# Nanobody mutations against a bacterial ASCH domain-containing protein

Target sequence: MQILHLTVKKKWFDMISSGEKTEEYREMKPYWRRRLDDLGTEYDAVKFRNGYRHDAPTVTVKLEGVFVGVGRKEWGAPNERVYILRLGEIYGASNKQAH

Starting nanobody (numbered sequentially along the chain): QVQLAESGGGLVQPGGSLRLSCSASGGTKYINAMGWYRQAPGKQRELVASIDFFNGDKTNYADSVKGRFTISRDNVEKRVYLEMNNLKPEDTAVYYCNAYRGITQYWGQGTQVTVSS

Modelled complex:
Amino acid sequence: MQILHLTVKKKWFDMISSGEKTEEYREMKPYWRRRLDDLGTEYDAVKFRNGYRHDAPTVTVKLEGVFVGVGRKEWGAPNERVYILRLGEIYGASNKQAH
Amino acid sequence: QVQLAESGGGLVQPGGSLRLSCSASGGTKYINAMGWYRQAPGKQRELVASIDFFNGDKTNYADSVKGRFTISRDNVEKRVYLEMNNLKPEDTAVYYCNAYRGITQYWGQGTQVTVSS
């Protein structure tokens, strides 16, 4: 299983964890173009972290696909073409530091 | 490396029908759109039909084929079909399967469609 690791702010983390937000976005800059396009690696899931602490909460969700288009502004998409990570089934969560 | 394989071309009389198939292999999970282009001798390659997997399988057709051609996809595999009905001599061309993975386009080798008496 190939897992993409992303860190997101609490707002987006909570919406992903609840299943409300089913897309995540990355700008089409050289770093992401290489990882999502050029290298041919096809991730099966995304593990989202809420922050950079080693004990940060995580949620792992299925990656249904990676697309190119304009995302949803209410989910944090910029008003430009981006990589769109379509999220599926929530596989599991880790929450060691509840607030 | 995405690889595309077309099939279903051939010789048909005017008013006839053909069904083209294209299957994708090799890194297909991130294919976001597929479609068909055609090129007649001495002409530029032109879009015939496309299907956008991201936007609810939204289709797009060239004006010259609307109502006669239908693009569809397999529900499970990265495979598309072009149903061509009421074929005309001006539909004669090499038909190419096309796919987008990210912003990169991939092309098949082409299949000849000839509409002639």

All structures and binding effects here come from computation, not measurement.

## Leucine in place of Phe54

Would leucine in place of Phe54 make the starting nanobody better?

Result: Probably not; predicted binding is worse. Neither version docks convincingly, so contacts cannot explain this CDR2 mutation. The starting design remains the reference.

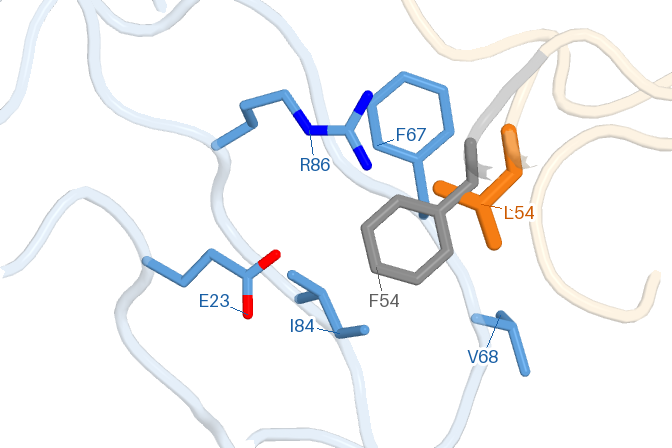
Leucine (orange) in place of Phe54 (gray), with target Phe67, Ile84 and Arg86 (blue). The close-ups each come from a single predicted structure, whose polar contacts are dashed; the text counts only contacts that most of the models share.

## Arginine in place of Asn55

Is the effect of arginine in place of Asn55 positive, negative or null?

Result: Strongly positive for predicted affinity. The previously uncertain complex gains a defined pose, with CDR2's Arg55 forming a salt bridge to target Glu23. That pairing apparently outweighs repulsion from the target's nearby Arg72. This variant becomes the reference.

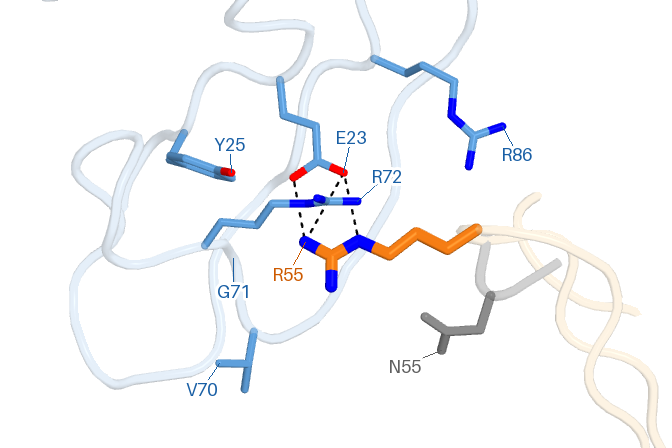
Arginine in place of Asn55, with target Glu23 and Arg72.

## Leucine in place of Phe54, with Arg55

Does leucine in place of Phe54 now leave binding better or worse?

Result: Neither; predicted binding is about equal. Both side chains rest against target Phe67 and Ile84, and leucine's backbone adds a hydrogen bond to target Arg86. The reference keeps phenylalanine.

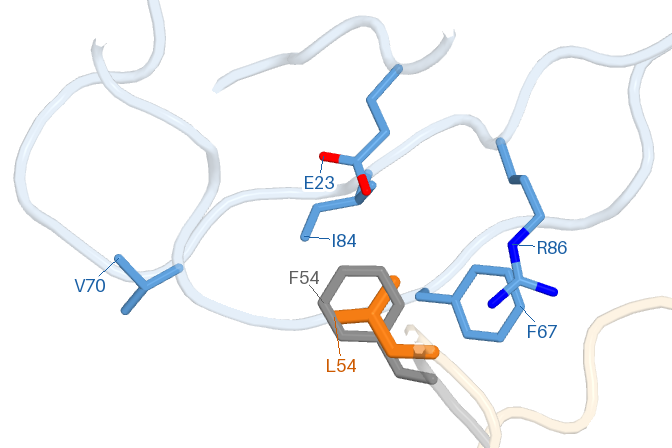
Leucine in place of Phe54, with target Phe67, Ile84 and Arg86.

## Isoleucine in place of Phe53

Does isoleucine in place of Phe53 sacrifice binding strength?

Result: Yes, predicted strength falls. In CDR2, Phe53 only grazes target Phe67 and Arg86, while isoleucine makes no lasting contact. The nanobody's Phe54 gains packing against Arg86, but its Arg101 loses hold of target Gly40, suggesting an indirect cost.

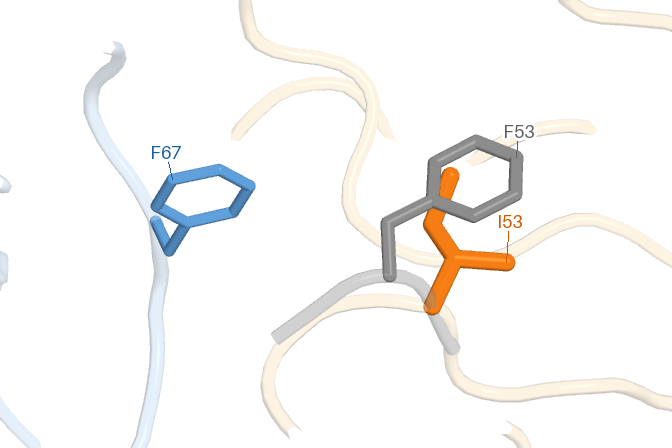
Isoleucine in place of Phe53, with target Phe67.

## Leucine in place of Tyr30

Would leucine in place of Tyr30 improve the binder?

Result: Probably not; it looks worse in the prediction. CDR1's Tyr30 lies against target Glu42, Leu63 and Val66, hydrogen-bonding to Tyr43's backbone and, through its own backbone, to Glu42. Leucine, lacking the ring and hydroxyl, touches only Gly65 and Val66. The nanobody's Lys29 also loses two hydrogen bonds to the target backbone.

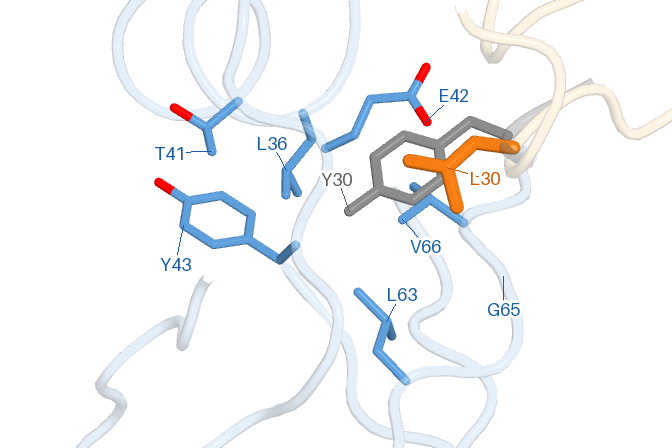
Leucine in place of Tyr30, with target Glu42, Tyr43, Gly65 and Val66.

## Lysine in place of Tyr30

Is lysine in place of Tyr30 positive, negative or null for affinity?

Result: Negative, as modelled. Lysine forms a salt bridge with target Glu42, but the pose shifts and neighboring Lys29 loses hydrogen bonds. Neither the charge pair nor new packing by the nanobody's Ile103 seems to replace tyrosine's fit.

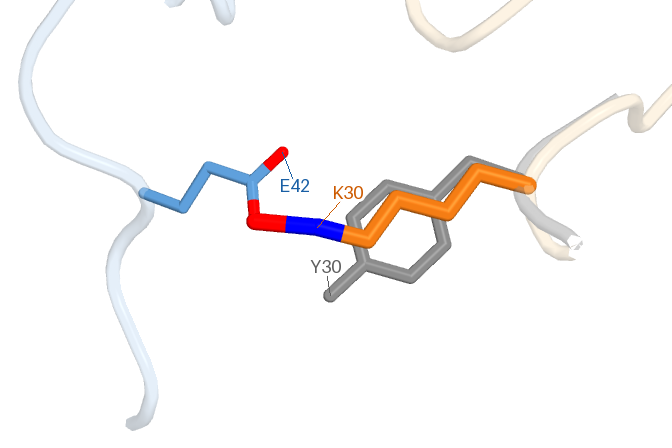
Lysine in place of Tyr30, with target Glu42 and the old binder overlaid on the new pose.

## Leucine in place of Asn32

Is binding better or worse with leucine in place of Asn32?

Result: Much worse, by prediction. CDR1's Asn32 sits against target Phe67, yet greasier leucine leaves no reliable pose. A small polar side chain may suit this strand better, though that single contact cannot establish why.

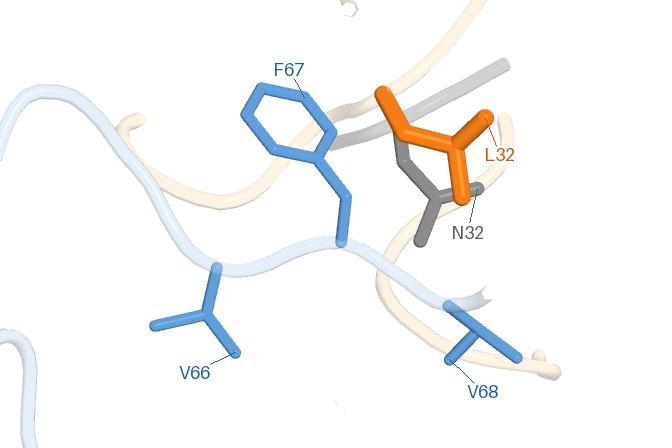
Leucine in place of Asn32, with target Val66, Phe67 and Val68.

## Glycine in place of Tyr30

Does glycine in place of Tyr30 cost binding strength?

Result: Yes, the predicted loss is large, and docking becomes uncertain. Glycine has no side chain to cover target Leu63 and Val66 or reach Tyr43, and it may also loosen CDR1.

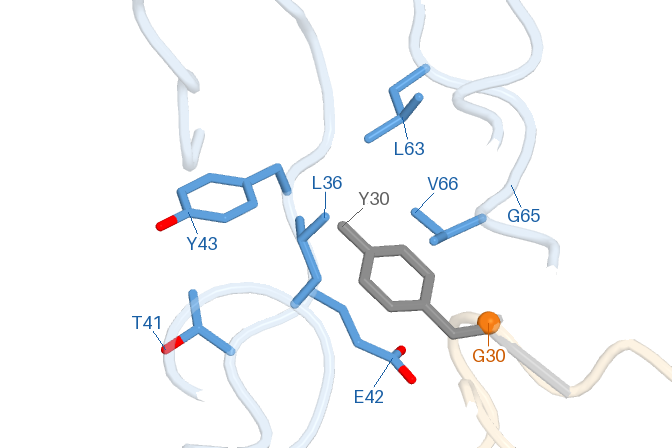
Glycine in place of Tyr30, overlaid on the earlier pose, with target Tyr43, Leu63 and Val66.

## Glycine in place of Phe54

Would glycine in place of Phe54 make the binder better?

Result: Probably not; predicted binding is far worse, with no dependable pose. Since leucine is tolerated in this reference, target Phe67 and Ile84 seem to need hydrophobic bulk, though not necessarily a ring.

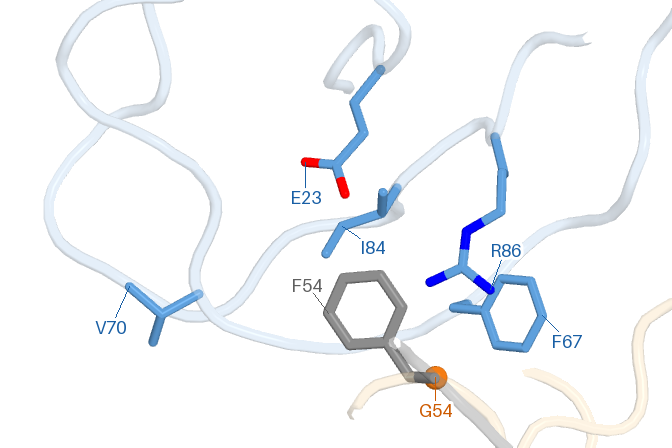
Glycine in place of Phe54, with target Phe67 and Ile84.

## Aspartate in place of Gly102

Is the effect of aspartate in place of Gly102 positive, negative or null?

Result: Strongly negative in the model, which no longer settles on a pose. CDR3's Gly102 just brushes target Asp37, Val68 and Tyr83. A carboxylate here would plausibly repel Asp37 and shed water beside nonpolar groups.

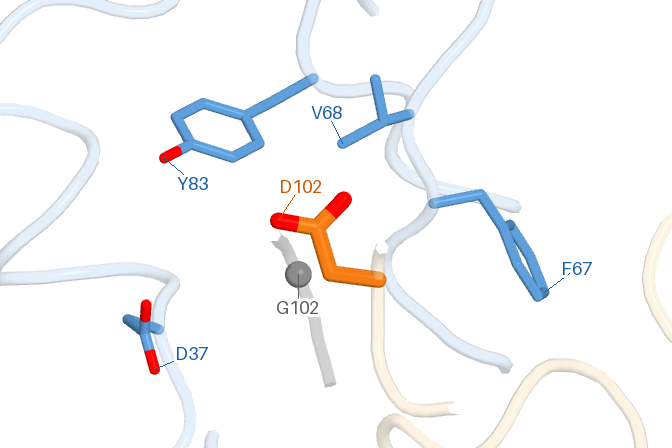
Aspartate in place of Gly102, with target Asp37, Val68 and Tyr83.

## Leucine in place of Gly102

Does leucine in place of Gly102 leave binding better or worse?

Result: Far better, as predicted affinity goes. Leucine nestles against target Asp37, Val66, Phe67, Val68 and Tyr83, apparently filling a largely hydrophobic space that glycine leaves empty. Some contacts from the nanobody's Tyr30 and Arg101 go, but its Asn32 gains hydrogen bonds to the backbone of Val66 and Val68. This variant becomes the reference.

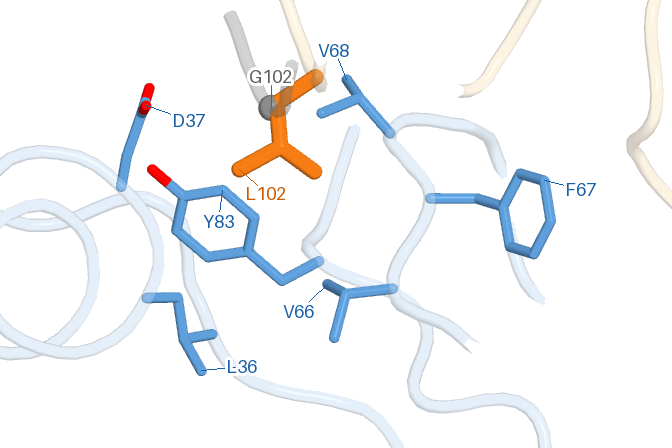
Leucine in place of Gly102, with target Asp37, Val66, Phe67, Val68 and Tyr83.

## Leucine in place of Tyr30, with Leu102

Does leucine in place of Tyr30 sacrifice strength in this setting?

Result: Yes, predicted strength drops sharply. Tyrosine now spans target Leu36, Glu42, Gly65 and Val66 while still bonding to Tyr43's backbone. Leucine yields no trustworthy pose, so Leu102 evidently cannot compensate.

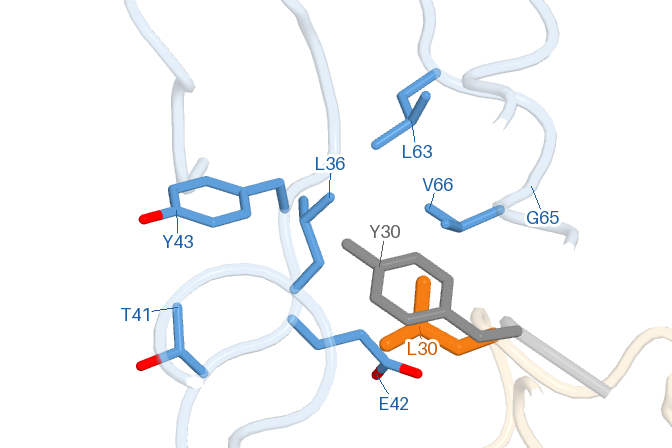
Leucine in place of Tyr30, with target Leu36, Glu42, Tyr43 and Val66.

## Arginine in place of Thr28

Would arginine in place of Thr28 improve the binder?

Result: Probably not; computed binding is much worse. Both residues merely skim target Glu42, and no salt bridge forms. Elsewhere in CDR1, Tyr30 trades contacts while Lys29 and Asn32 each lose a hydrogen bond. This rearrangement may contribute, but the size of the loss is unexplained.

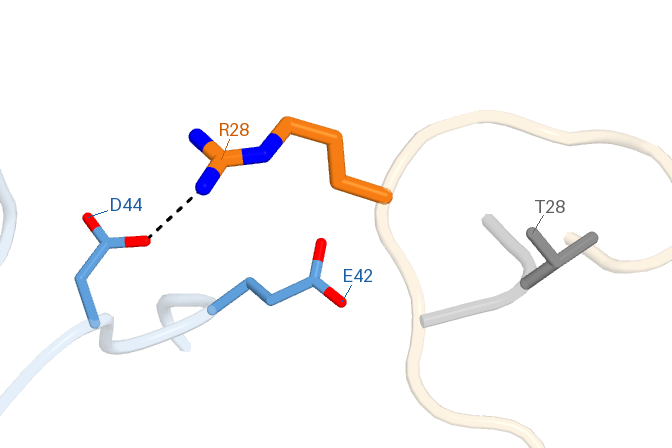
Arginine in place of Thr28, with target Glu42 and Asp44 and the old binder overlaid on the new pose.

## Histidine in place of Tyr30

Is histidine in place of Tyr30 positive, negative or null for affinity?

Result: Strongly negative, by prediction. Histidine keeps contact with target Gly65 and Val66 and bonds to Val66's backbone, but loses Leu36, Glu42 and Tyr43. Its smaller ring probably cannot span the site.

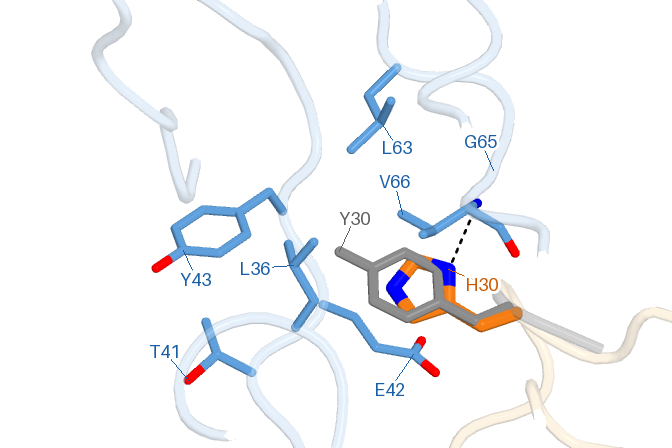
Histidine in place of Tyr30, with target Leu36, Glu42, Tyr43, Gly65 and Val66.

## Leucine in place of Arg101

Is binding better or worse with leucine in place of Arg101?

Result: Worse, in the model. CDR3's Arg101 forms salt bridges with target Asp37 and Glu42, whereas leucine finds no stable partner. The nanobody's Leu102 also slips off target Tyr83. This acidic patch appears to favor a positive charge.

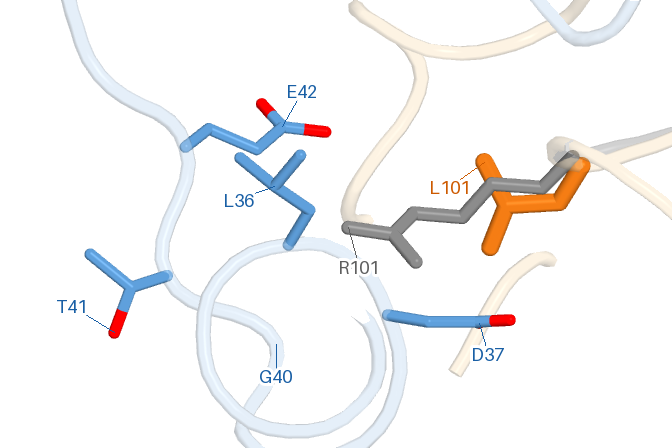
Leucine in place of Arg101, with target Asp37 and Glu42.

## Leucine in place of Phe54, with Arg55 and Leu102

Does leucine in place of Phe54 sacrifice binding strength here?

Result: No, predicted strength improves, and this variant becomes the reference. Leucine again preserves packing on target Phe67 and Ile84 and adds a backbone hydrogen bond to Arg86. The same changes bring no gain without Leu102, so the benefit seems to depend on context in a way these contacts do not explain.

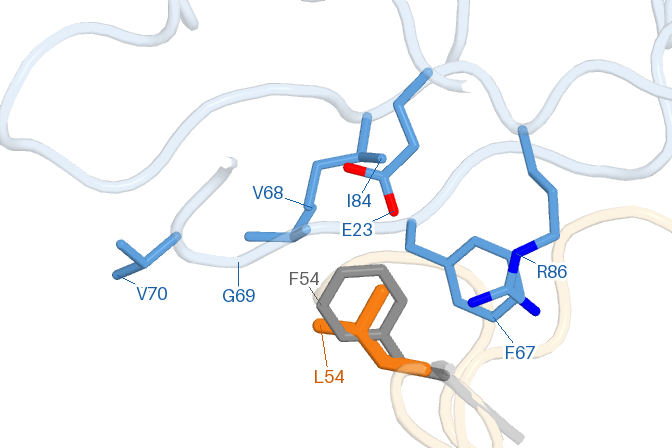
Leucine in place of Phe54, with target Phe67, Ile84 and Arg86.

## Glutamine in place of Phe53

Would glutamine in place of Phe53 make the binder better?

Result: Probably not; predicted binding looks about unchanged. Glutamine gives up packing on target Phe67 but retains the backbone hydrogen bond to Arg86, which the nanobody's like-charged Arg55 now approaches. The ring seems dispensable here, though the reference keeps it.

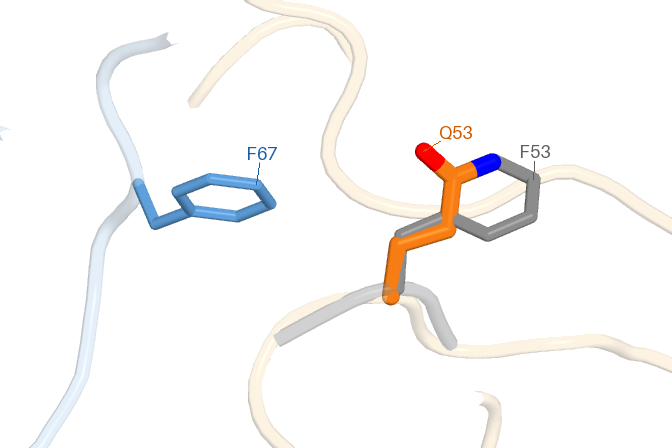
Glutamine in place of Phe53, with target Phe67.

## What this target wants from a binder

The best design carries Leu54, Arg55 and Leu102. It docks confidently and is predicted to bind far better than the starting nanobody.

Final sequence: QVQLAESGGGLVQPGGSLRLSCSASGGTKYINAMGWYRQAPGKQRELVASIDFLRGDKTNYADSVKGRFTISRDNVEKRVYLEMNNLKPEDTAVYYCNAYRLITQYWGQGTQVTVSS

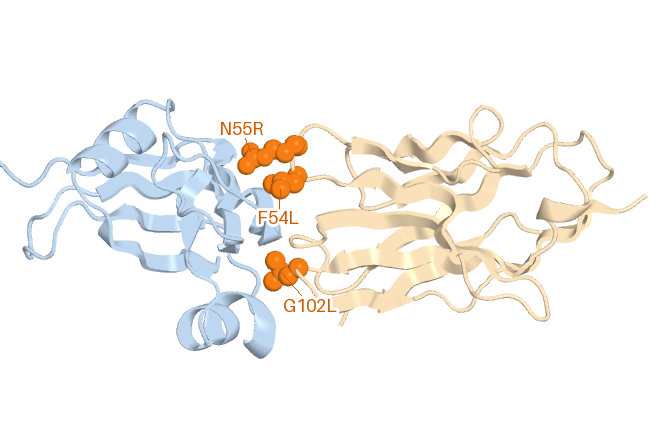
The final complex, with the target pale blue, the nanobody pale orange and mutated side chains as orange spheres.

The predictions favor hydrophobic side chains along the target's strands: leucine at nanobody position 102 against Val66, Phe67, Val68 and Tyr83, and, once that is present, leucine at 54 against Phe67 and Ile84. They also favor arginine at 55, facing target Glu23, and at 101, facing Asp37 and Glu42.

In CDR1, tyrosine at 30 outperforms every replacement tried, probably because it combines broad packing with a hydrogen bond to the target backbone. Asn32 also bonds to that backbone, as does Lys29, which pairs with target Asp44 but is never itself mutated.

The predictions argue against replacing Tyr30, and against glycine at 54, aspartate at 102, leucine at 32 or 101, isoleucine at 53 and arginine at 28. Charge and hydrophobic bulk appear to help only where the target offers a well-placed partner.